The target is a bacterial DUF961 domain-containing protein.

Target sequence: MALKKLNQFLKFDYEEFSKDKMLQVTGISEWKDFGTKAHMGTKLETTIVKDNTLYKLKDGENVTNRYEKLTIKVRKDVNIPMNAIVVPVNATATVYGDYRNQLSITADDVRVLTPNK

Starting minibinder sequence: GNYDYYYNSPEFKEVMKKMKVLKKLLLKEAKKKGGDVKDAVEEHYKFQDYIIDNPEKFIPKLPNLSVKKLHRLQLLFIKNGGVITDESLKEVQ

Predicted complex (target, then binder):
Amino acid sequence: MALKKLNQFLKFDYEEFSKDKMLQVTGISEWKDFGTKAHMGTKLETTIVKDNTLYKLKDGENVTNRYEKLTIKVRKDVNIPMNAIVVPVNATATVYGDYRNQLSITADDVRVLTPNK
Amino acid sequence: GNYDYYYNSPEFKEVMKKMKVLKKLLLKEAKKKGGDVKDAVEEHYKFQDYIIDNPEKFIPKLPNLSVKKLHRLQLLFIKNGGVITDESLKEVQ
């Protein structure tokens, strides 16, 4: 006996991935559905400006995701200052790509922690 | 398990070869139409992952499709909100 289709129920743990990171907005644009072109909300380009996450390391690895970029698709029209530090609300993500090193991230909203200078 | 059978098959390898060509086609079309290239990449991998996650349904059927027909199936997948319907499969076969 073997369970089938388990992969469709796997979820990326975005809460754990993100809780010790800070995201700075570097770009803002409209999010349109790729197929229908319908307006979906706001697309935020962000950079991980701090990463204090404790990664599970093997064989003396040294890992950080500091300065990596995350695109966040928000299901809401938001007006976010450039360079703001943001926290996505109810974010979910899927890992993709040939090397499983890309995230597709959607969220219901974003909160601003640090206003633009 | 059963999925190891599919993933080690020549049919799976053939489908994955065609997926590489398909990605290039979708990205080229997105660039020409002024579309978002990052979104095209995401949509391509949604399609690829859908097939990989359902190998018993798709690996027996898809290796015989030309790249052109597989690309049409991908476009139908996108239009249908991220599903491959039986009607879409019939149209490309």

All structures and binding outcomes described here are computational predictions, not measurements.

The first design applies E43Q+Y45F+D49T+D53P to helix 3 of the starting binder, which serves as the initial baseline. The binder's Glu43 rests against target Phe34, its Tyr45 lies along target Tyr96, Gly97 and Asp98 and hydrogen bonds to the last, and its Asp49 forms a salt bridge with target Arg100. Binder Asp53 only grazes target Lys5 and Asn7. Predicted binding is much weaker, and the binder can no longer be placed reliably. Lost polar contacts or a proline in the helix could be responsible, but their effects cannot be separated.

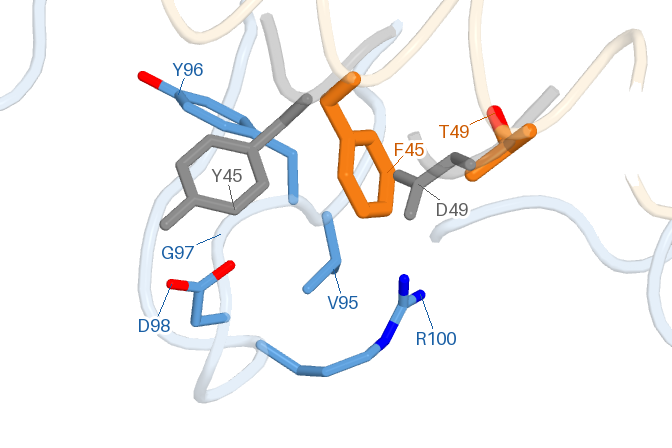
Y45F and D49T near target Tyr96, Asp98 and Arg100, with old side chains in gray, new ones in orange and target residues in blue. In every panel, a dashed line is a polar contact in that particular model; the discussion ignores those that don't recur across predictions.

In E42D+I78L, the binder glutamate being shortened pairs with Lys73, leans on Tyr96 and hydrogen bonds to Ser104, all in target strands. Binder Ile78, in helix 5, contacts target Phe34. The modelled interaction gets far weaker, and no dependable arrangement of the complex emerges. Although both mutations are conservative, aspartate may fall short of the glutamate's partners, and leucine may fit the ring differently.

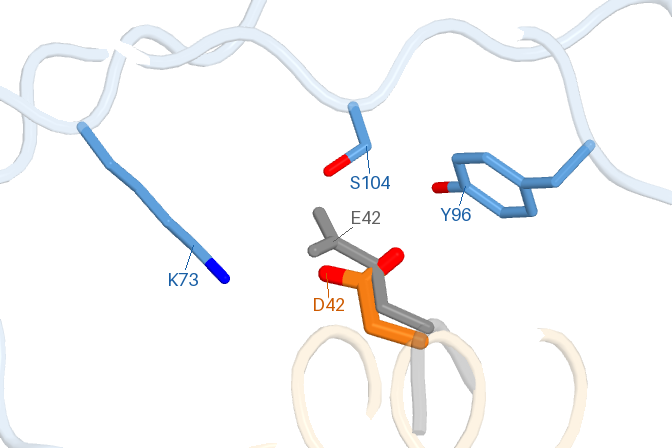
E42D, with the variant superimposed on the earlier design's pose, beside target Lys73, Tyr96 and Ser104.

The single mutation E56W replaces a glutamate in binder helix 4 that forms a salt bridge with target Lys5. Predicted binding is essentially unchanged, and the baseline stays. The tryptophan makes only glancing contact with the lysine, which suggests that this ion pair contributes little.

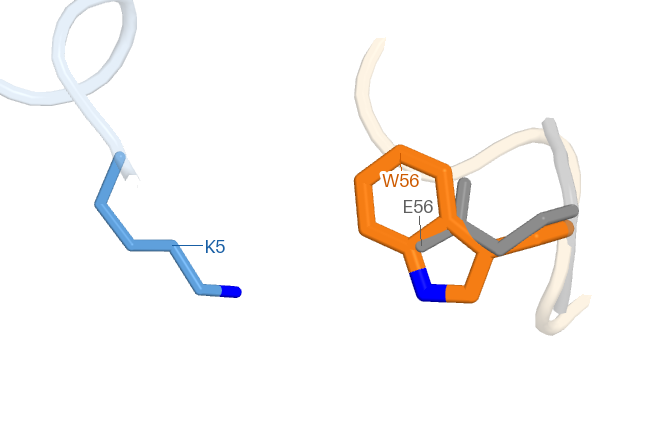
E56W beside target Lys5.

The next design is D36E+K38N+D49S+N54D. Binder Asp36 and Asp49 pair with target Lys43 and Arg100 respectively, binder Lys38 brushes target Glu45 and Thr71, and binder Asn54 hydrogen bonds to target Lys5. The modelled interaction gets weaker. Neither Glu36 nor Ser49 of the binder keeps the old salt bridge, and its Asn38 only skims target Tyr96. Binder Asp54 takes over target Lys5 from binder Glu56, while binder Lys23 finds target Asp98. The new pairings apparently fail to make up for those lost.

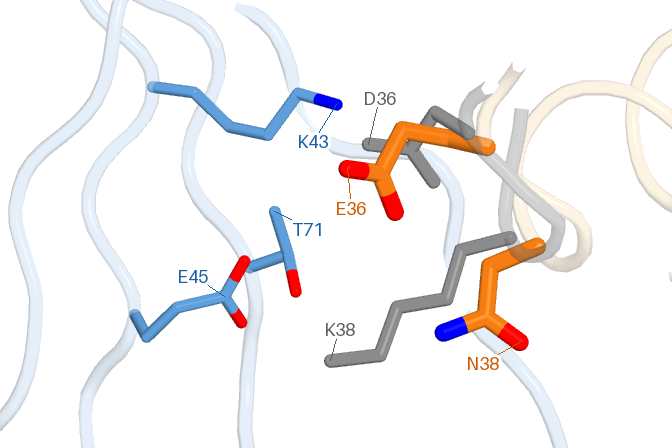
D36E and K38N with target Lys43, Glu45 and Thr71.

D39E+Y45L+Q48K+N54Y alters binder Asp39, which sits against target Phe34 and bridges target Lys43 and Lys73. It also replaces the binder's Tyr45, lying on target Tyr96 to Asp98, its Gln48, just within reach of that aspartate, and its Asn54, bonded to target Lys5. The result is much weaker predicted binding, with a placement too uncertain for contacts to be read. A longer acid may sit poorly between the lysines, and leucine lacks the tyrosine's ring and hydroxyl, but neither effect is isolated.

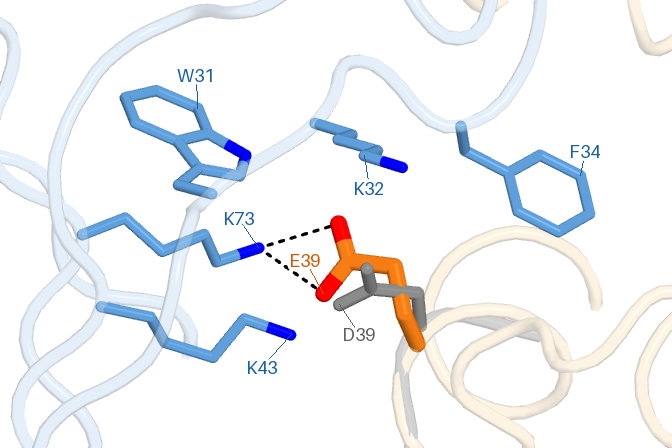
D39E among target Trp31, Lys32, Phe34, Lys43 and Lys73.

G35L+K79L changes binder Gly35, in the loop before helix 3, and binder Lys79, in helix 5, neither of which has a lasting contact with the target. Predicted binding is stronger, and this design becomes the baseline. Binder Leu35 now lies against target Phe34 and Lys37, and binder Leu79 covers the target's own Gly35. The leucines probably help by burying more of this target loop under nonpolar side chains, although their individual shares are unknown.

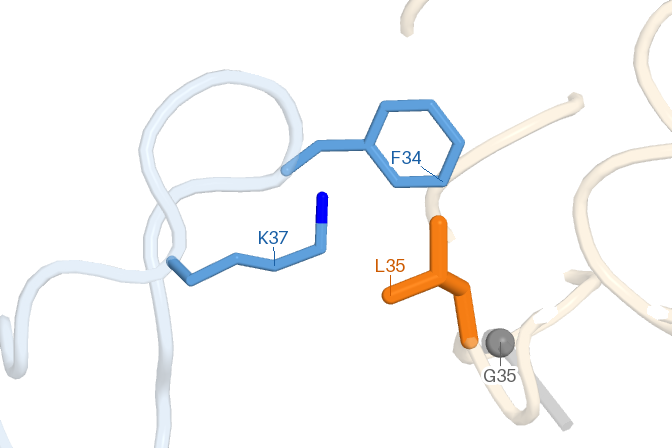
G35L next to target Phe34 and Lys37.

On this baseline, N8G removes a side chain in binder helix 1 that has no regular target partner. The modelled interaction stays about the same, and the mutation is not kept. Glycine makes no contact either, consistent with a position outside the interface.

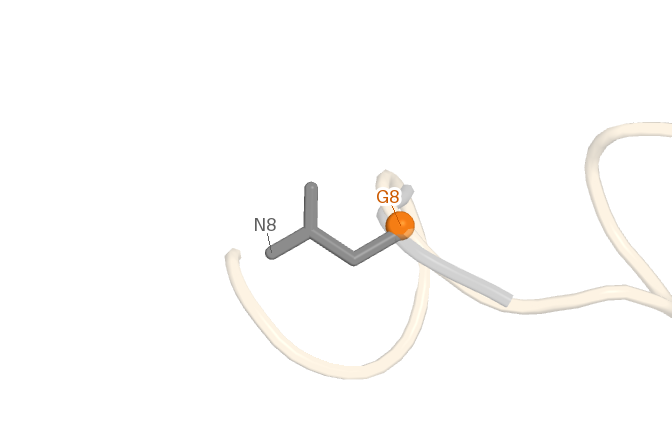
N8G, with no target residue near enough to be drawn.

Y45N changes only the binder tyrosine that spans target Tyr96, Gly97 and Asp98 and hydrogen bonds to the aspartate. Predicted binding becomes far weaker. Of these partners, the asparagine retains only Tyr96. Binder Glu56 also loses its salt bridge to target Lys5, while binder Leu26 meets target Phe34. The loss can here be assigned to one mutation, and the likely reason is that a small amide cannot cover the target loop or reach its acid as tyrosine does.

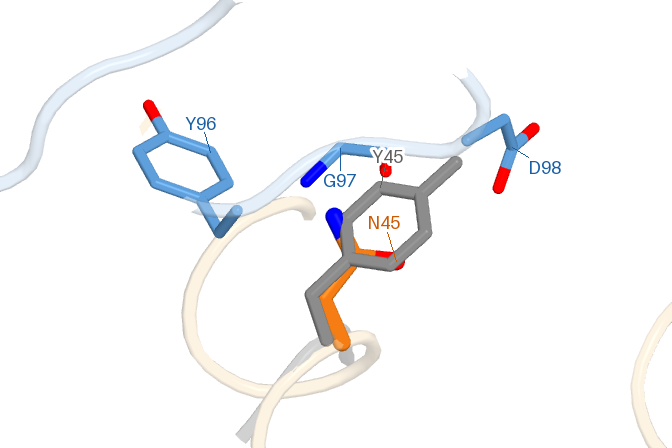
Y45N alongside target Tyr96, Gly97 and Asp98.

E11K+F12Y+E29Y+V37P mutates the binder's Glu11, Phe12 and Glu29 in helix 2 and its Val37 at the start of helix 3. None consistently touches the target. The modelled interaction gets stronger, and all four mutations join the leucines in the baseline. Only Tyr29 among the new binder residues reaches the target, settling against its Phe34, which binder Leu26 now contacts too. Fuller enclosure of that ring is a plausible explanation. Indirect effects remain possible, since proline, for example, often suits the first turn of a helix.

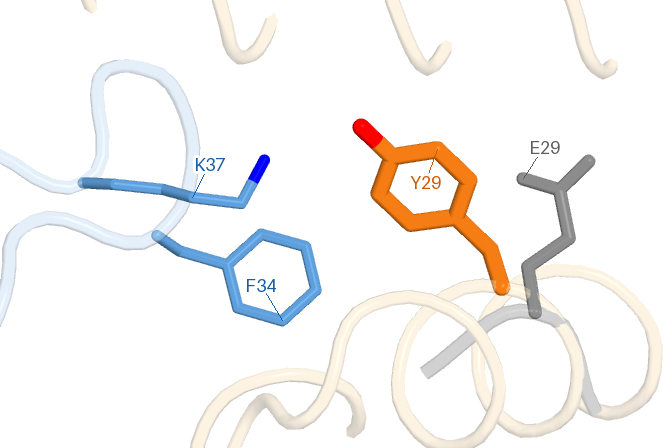
E29Y near target Phe34 and Lys37.

D53N neutralizes binder Asp53, which in the current baseline has a backbone hydrogen bond with target Lys5. There is no appreciable change in predicted binding, so the aspartate is retained. The asparagine has no persistent target contact, again suggesting that individual links to this lysine matter little.

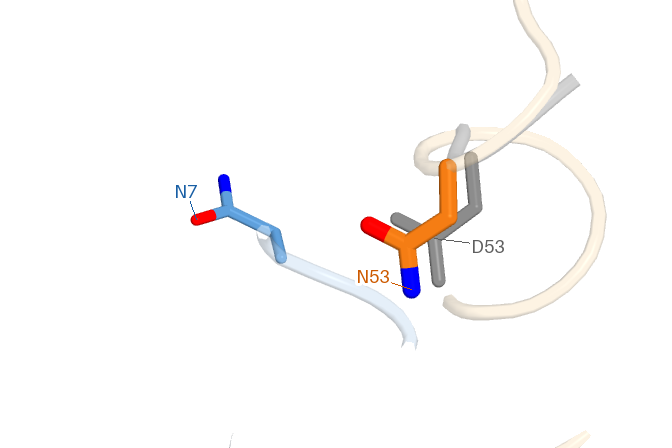
D53N with target Asn7.

E43H+D49Y puts rings in place of binder Glu43, which flanks target Phe34, and binder Asp49, the partner of target Arg100. Predicted binding is weaker. The histidine still contacts the phenylalanine, and binder Tyr49 lies against target Tyr96 and Arg100 and hydrogen bonds to the backbone of target Gly97. Binder Tyr29 also gains a hydrogen bond to target Lys37. The added contacts may be worth less than the lost charge pairing with the arginine. This would fit the earlier threonine and serine variants, although binder Asp49 is not mutated alone in any of these designs.

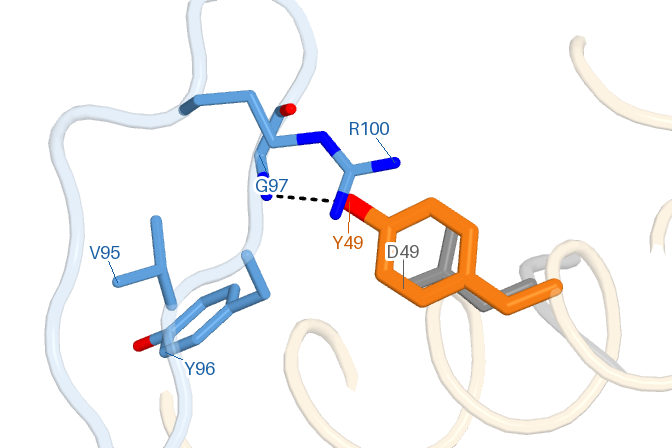
D49Y beside target Val95, Tyr96, Gly97 and Arg100.

The design K33L+K38Y+E42P+L79P spans three binder helices. In the baseline, binder Lys33 grazes target Lys37, binder Lys38 pairs with target Glu45, binder Glu42 engages target Lys73, Tyr96 and Ser104, and binder Leu79 covers target Gly35. A much weaker modelled interaction follows. Binder Leu33 rests on target Lys37 and binder Val41 on target Tyr96, but binder Tyr38 has no stable partner. The binder's Pro42 keeps only target Tyr96, and its Pro79 scarcely reaches target Gly35. Contacts of binder Asp39 with target Phe34 and of binder Glu56 with target Lys5 are also lost. Missing salt bridges and helices distorted by proline are both likely contributors.

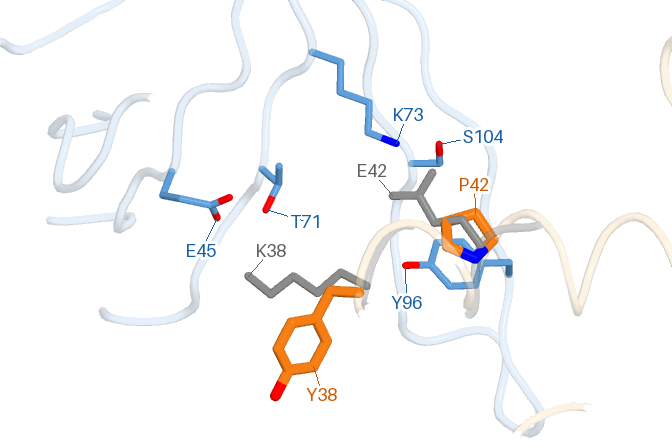
E42P and K38Y with target Glu45, Thr71, Lys73, Tyr96 and Ser104.

E42G, on its own, removes the binder side chain that links target Lys73, Tyr96 and Ser104. Predicted binding is far weaker. The glycine has only marginal contact with the tyrosine, and the salt bridge and hydrogen bond disappear. Together with the aspartate and proline variants, this suggests that the site needs both the charge and the length of glutamate, though glycine may also loosen the helix.

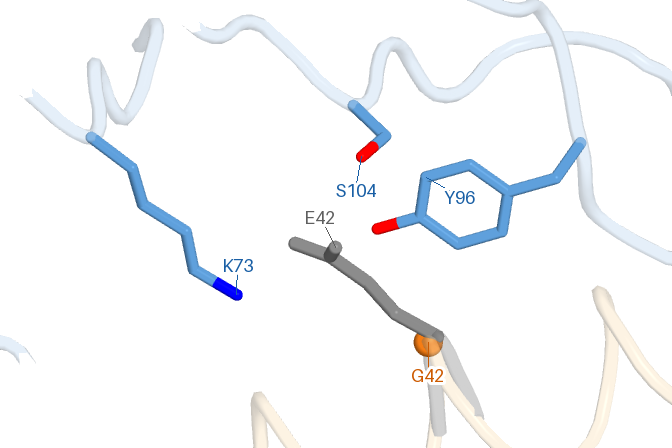
E42G facing target Lys73, Tyr96 and Ser104.

Y29I+Y45H exchanges binder Tyr29, which rests on target Phe34, and binder Tyr45, which extends along target Tyr96 to Asp98. The modelled interaction weakens. The isoleucine hardly reaches the phenylalanine, and the histidine holds target Tyr96 and Gly97 but not Asp98. Binder Lys23 pairs with that aspartate instead, and binder Asp39 loses contact with target Phe34. Both replacements seem too short for the original contacts, although histidine's ring may explain why the loss is milder than with Y45N.

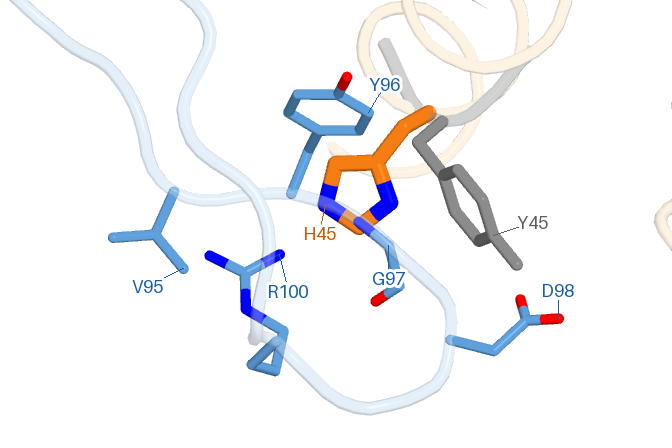
Y45H near target Tyr96, Gly97, Asp98 and Arg100.

L22V shortens a leucine in binder helix 2 that makes no sustained target contact. Predicted binding remains much as it was, and the baseline is unchanged. The valine does not engage the target either, and the binder appears to tolerate a smaller hydrophobic residue here.

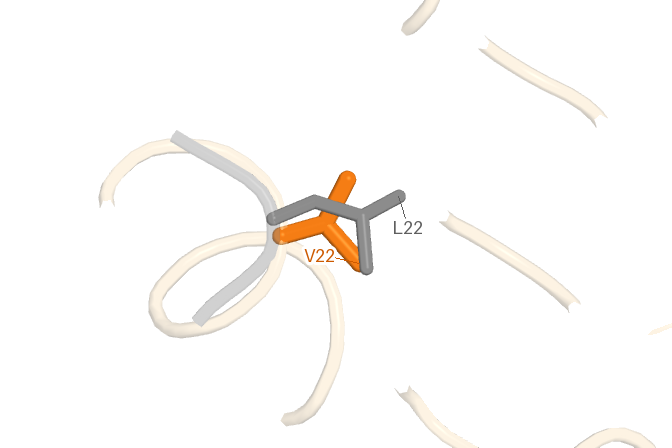
L22V, with no target residue within drawing distance.

K33E reverses the charge of binder Lys33, in helix 2, which only brushes target Lys37. The modelled interaction becomes stronger, and the mutation is carried forward. The glutamate lies along the target lysine and forms a salt bridge with it. Since nothing else is mutated, the gain belongs to this position, most likely because attraction replaces repulsion between like charges.

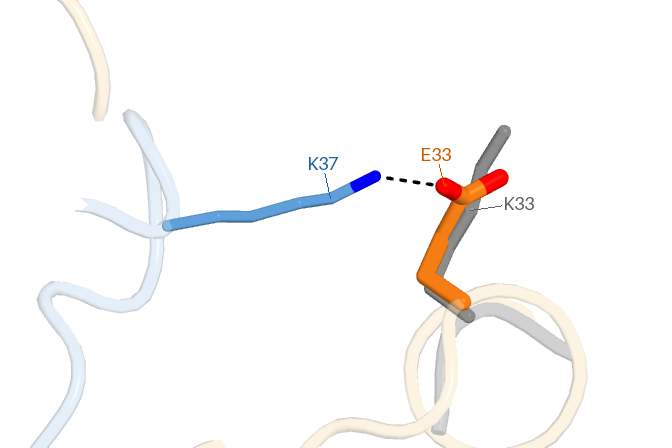
K33E beside target Lys37.

The best design overall is therefore E11K+F12Y+E29Y+K33E+G35L+V37P+K79L. Its predicted binding is much stronger than that of the starting binder, and its interface is modelled with confidence.

Final sequence: GNYDYYYNSPKYKEVMKKMKVLKKLLLKYAKKEGLDPKDAVEEHYKFQDYIIDNPEKFIPKLPNLSVKKLHRLQLLFILNGGVITDESLKEVQ

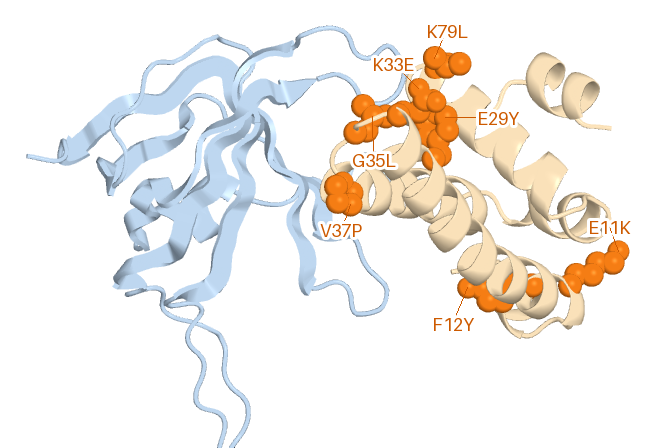
The whole final complex, with the target in pale blue, the binder in pale orange and side chains that differ from the start as orange spheres.

Against this target, the predictions favor a binder that surrounds the loop residue Phe34. The binder's Leu26, Tyr29, Ala30, Leu35, Ala40 and Ile78 supply nonpolar surface around that ring, flanked by its Asp39 and Glu43, while its Leu79 covers target Gly35. Every gain adds contact with this target loop, through leucines, an aromatic ring or, in the only gain traced to one mutation, an acid at binder position 33 facing target Lys37.

The predictions also favor matched charges in and just before helix 3: binder Asp36 and Asp39 toward target Lys43, binder Asp39 and Glu42 toward target Lys73, binder Lys38 toward target Glu45, and binder Asp49 toward target Arg100. The clearest preferences are for glutamate at binder position 42 and tyrosine at 45, each combining packing with polar contacts at a suitable reach. Binder positions 8, 22, 53 and 56 tolerate the mutations tried. The changes to avoid are shortening binder Glu42 or Tyr45 and, on the less direct evidence of combined mutations, trading the helix 3 salt bridges for bulk or placing proline beyond the first turn of an interface helix.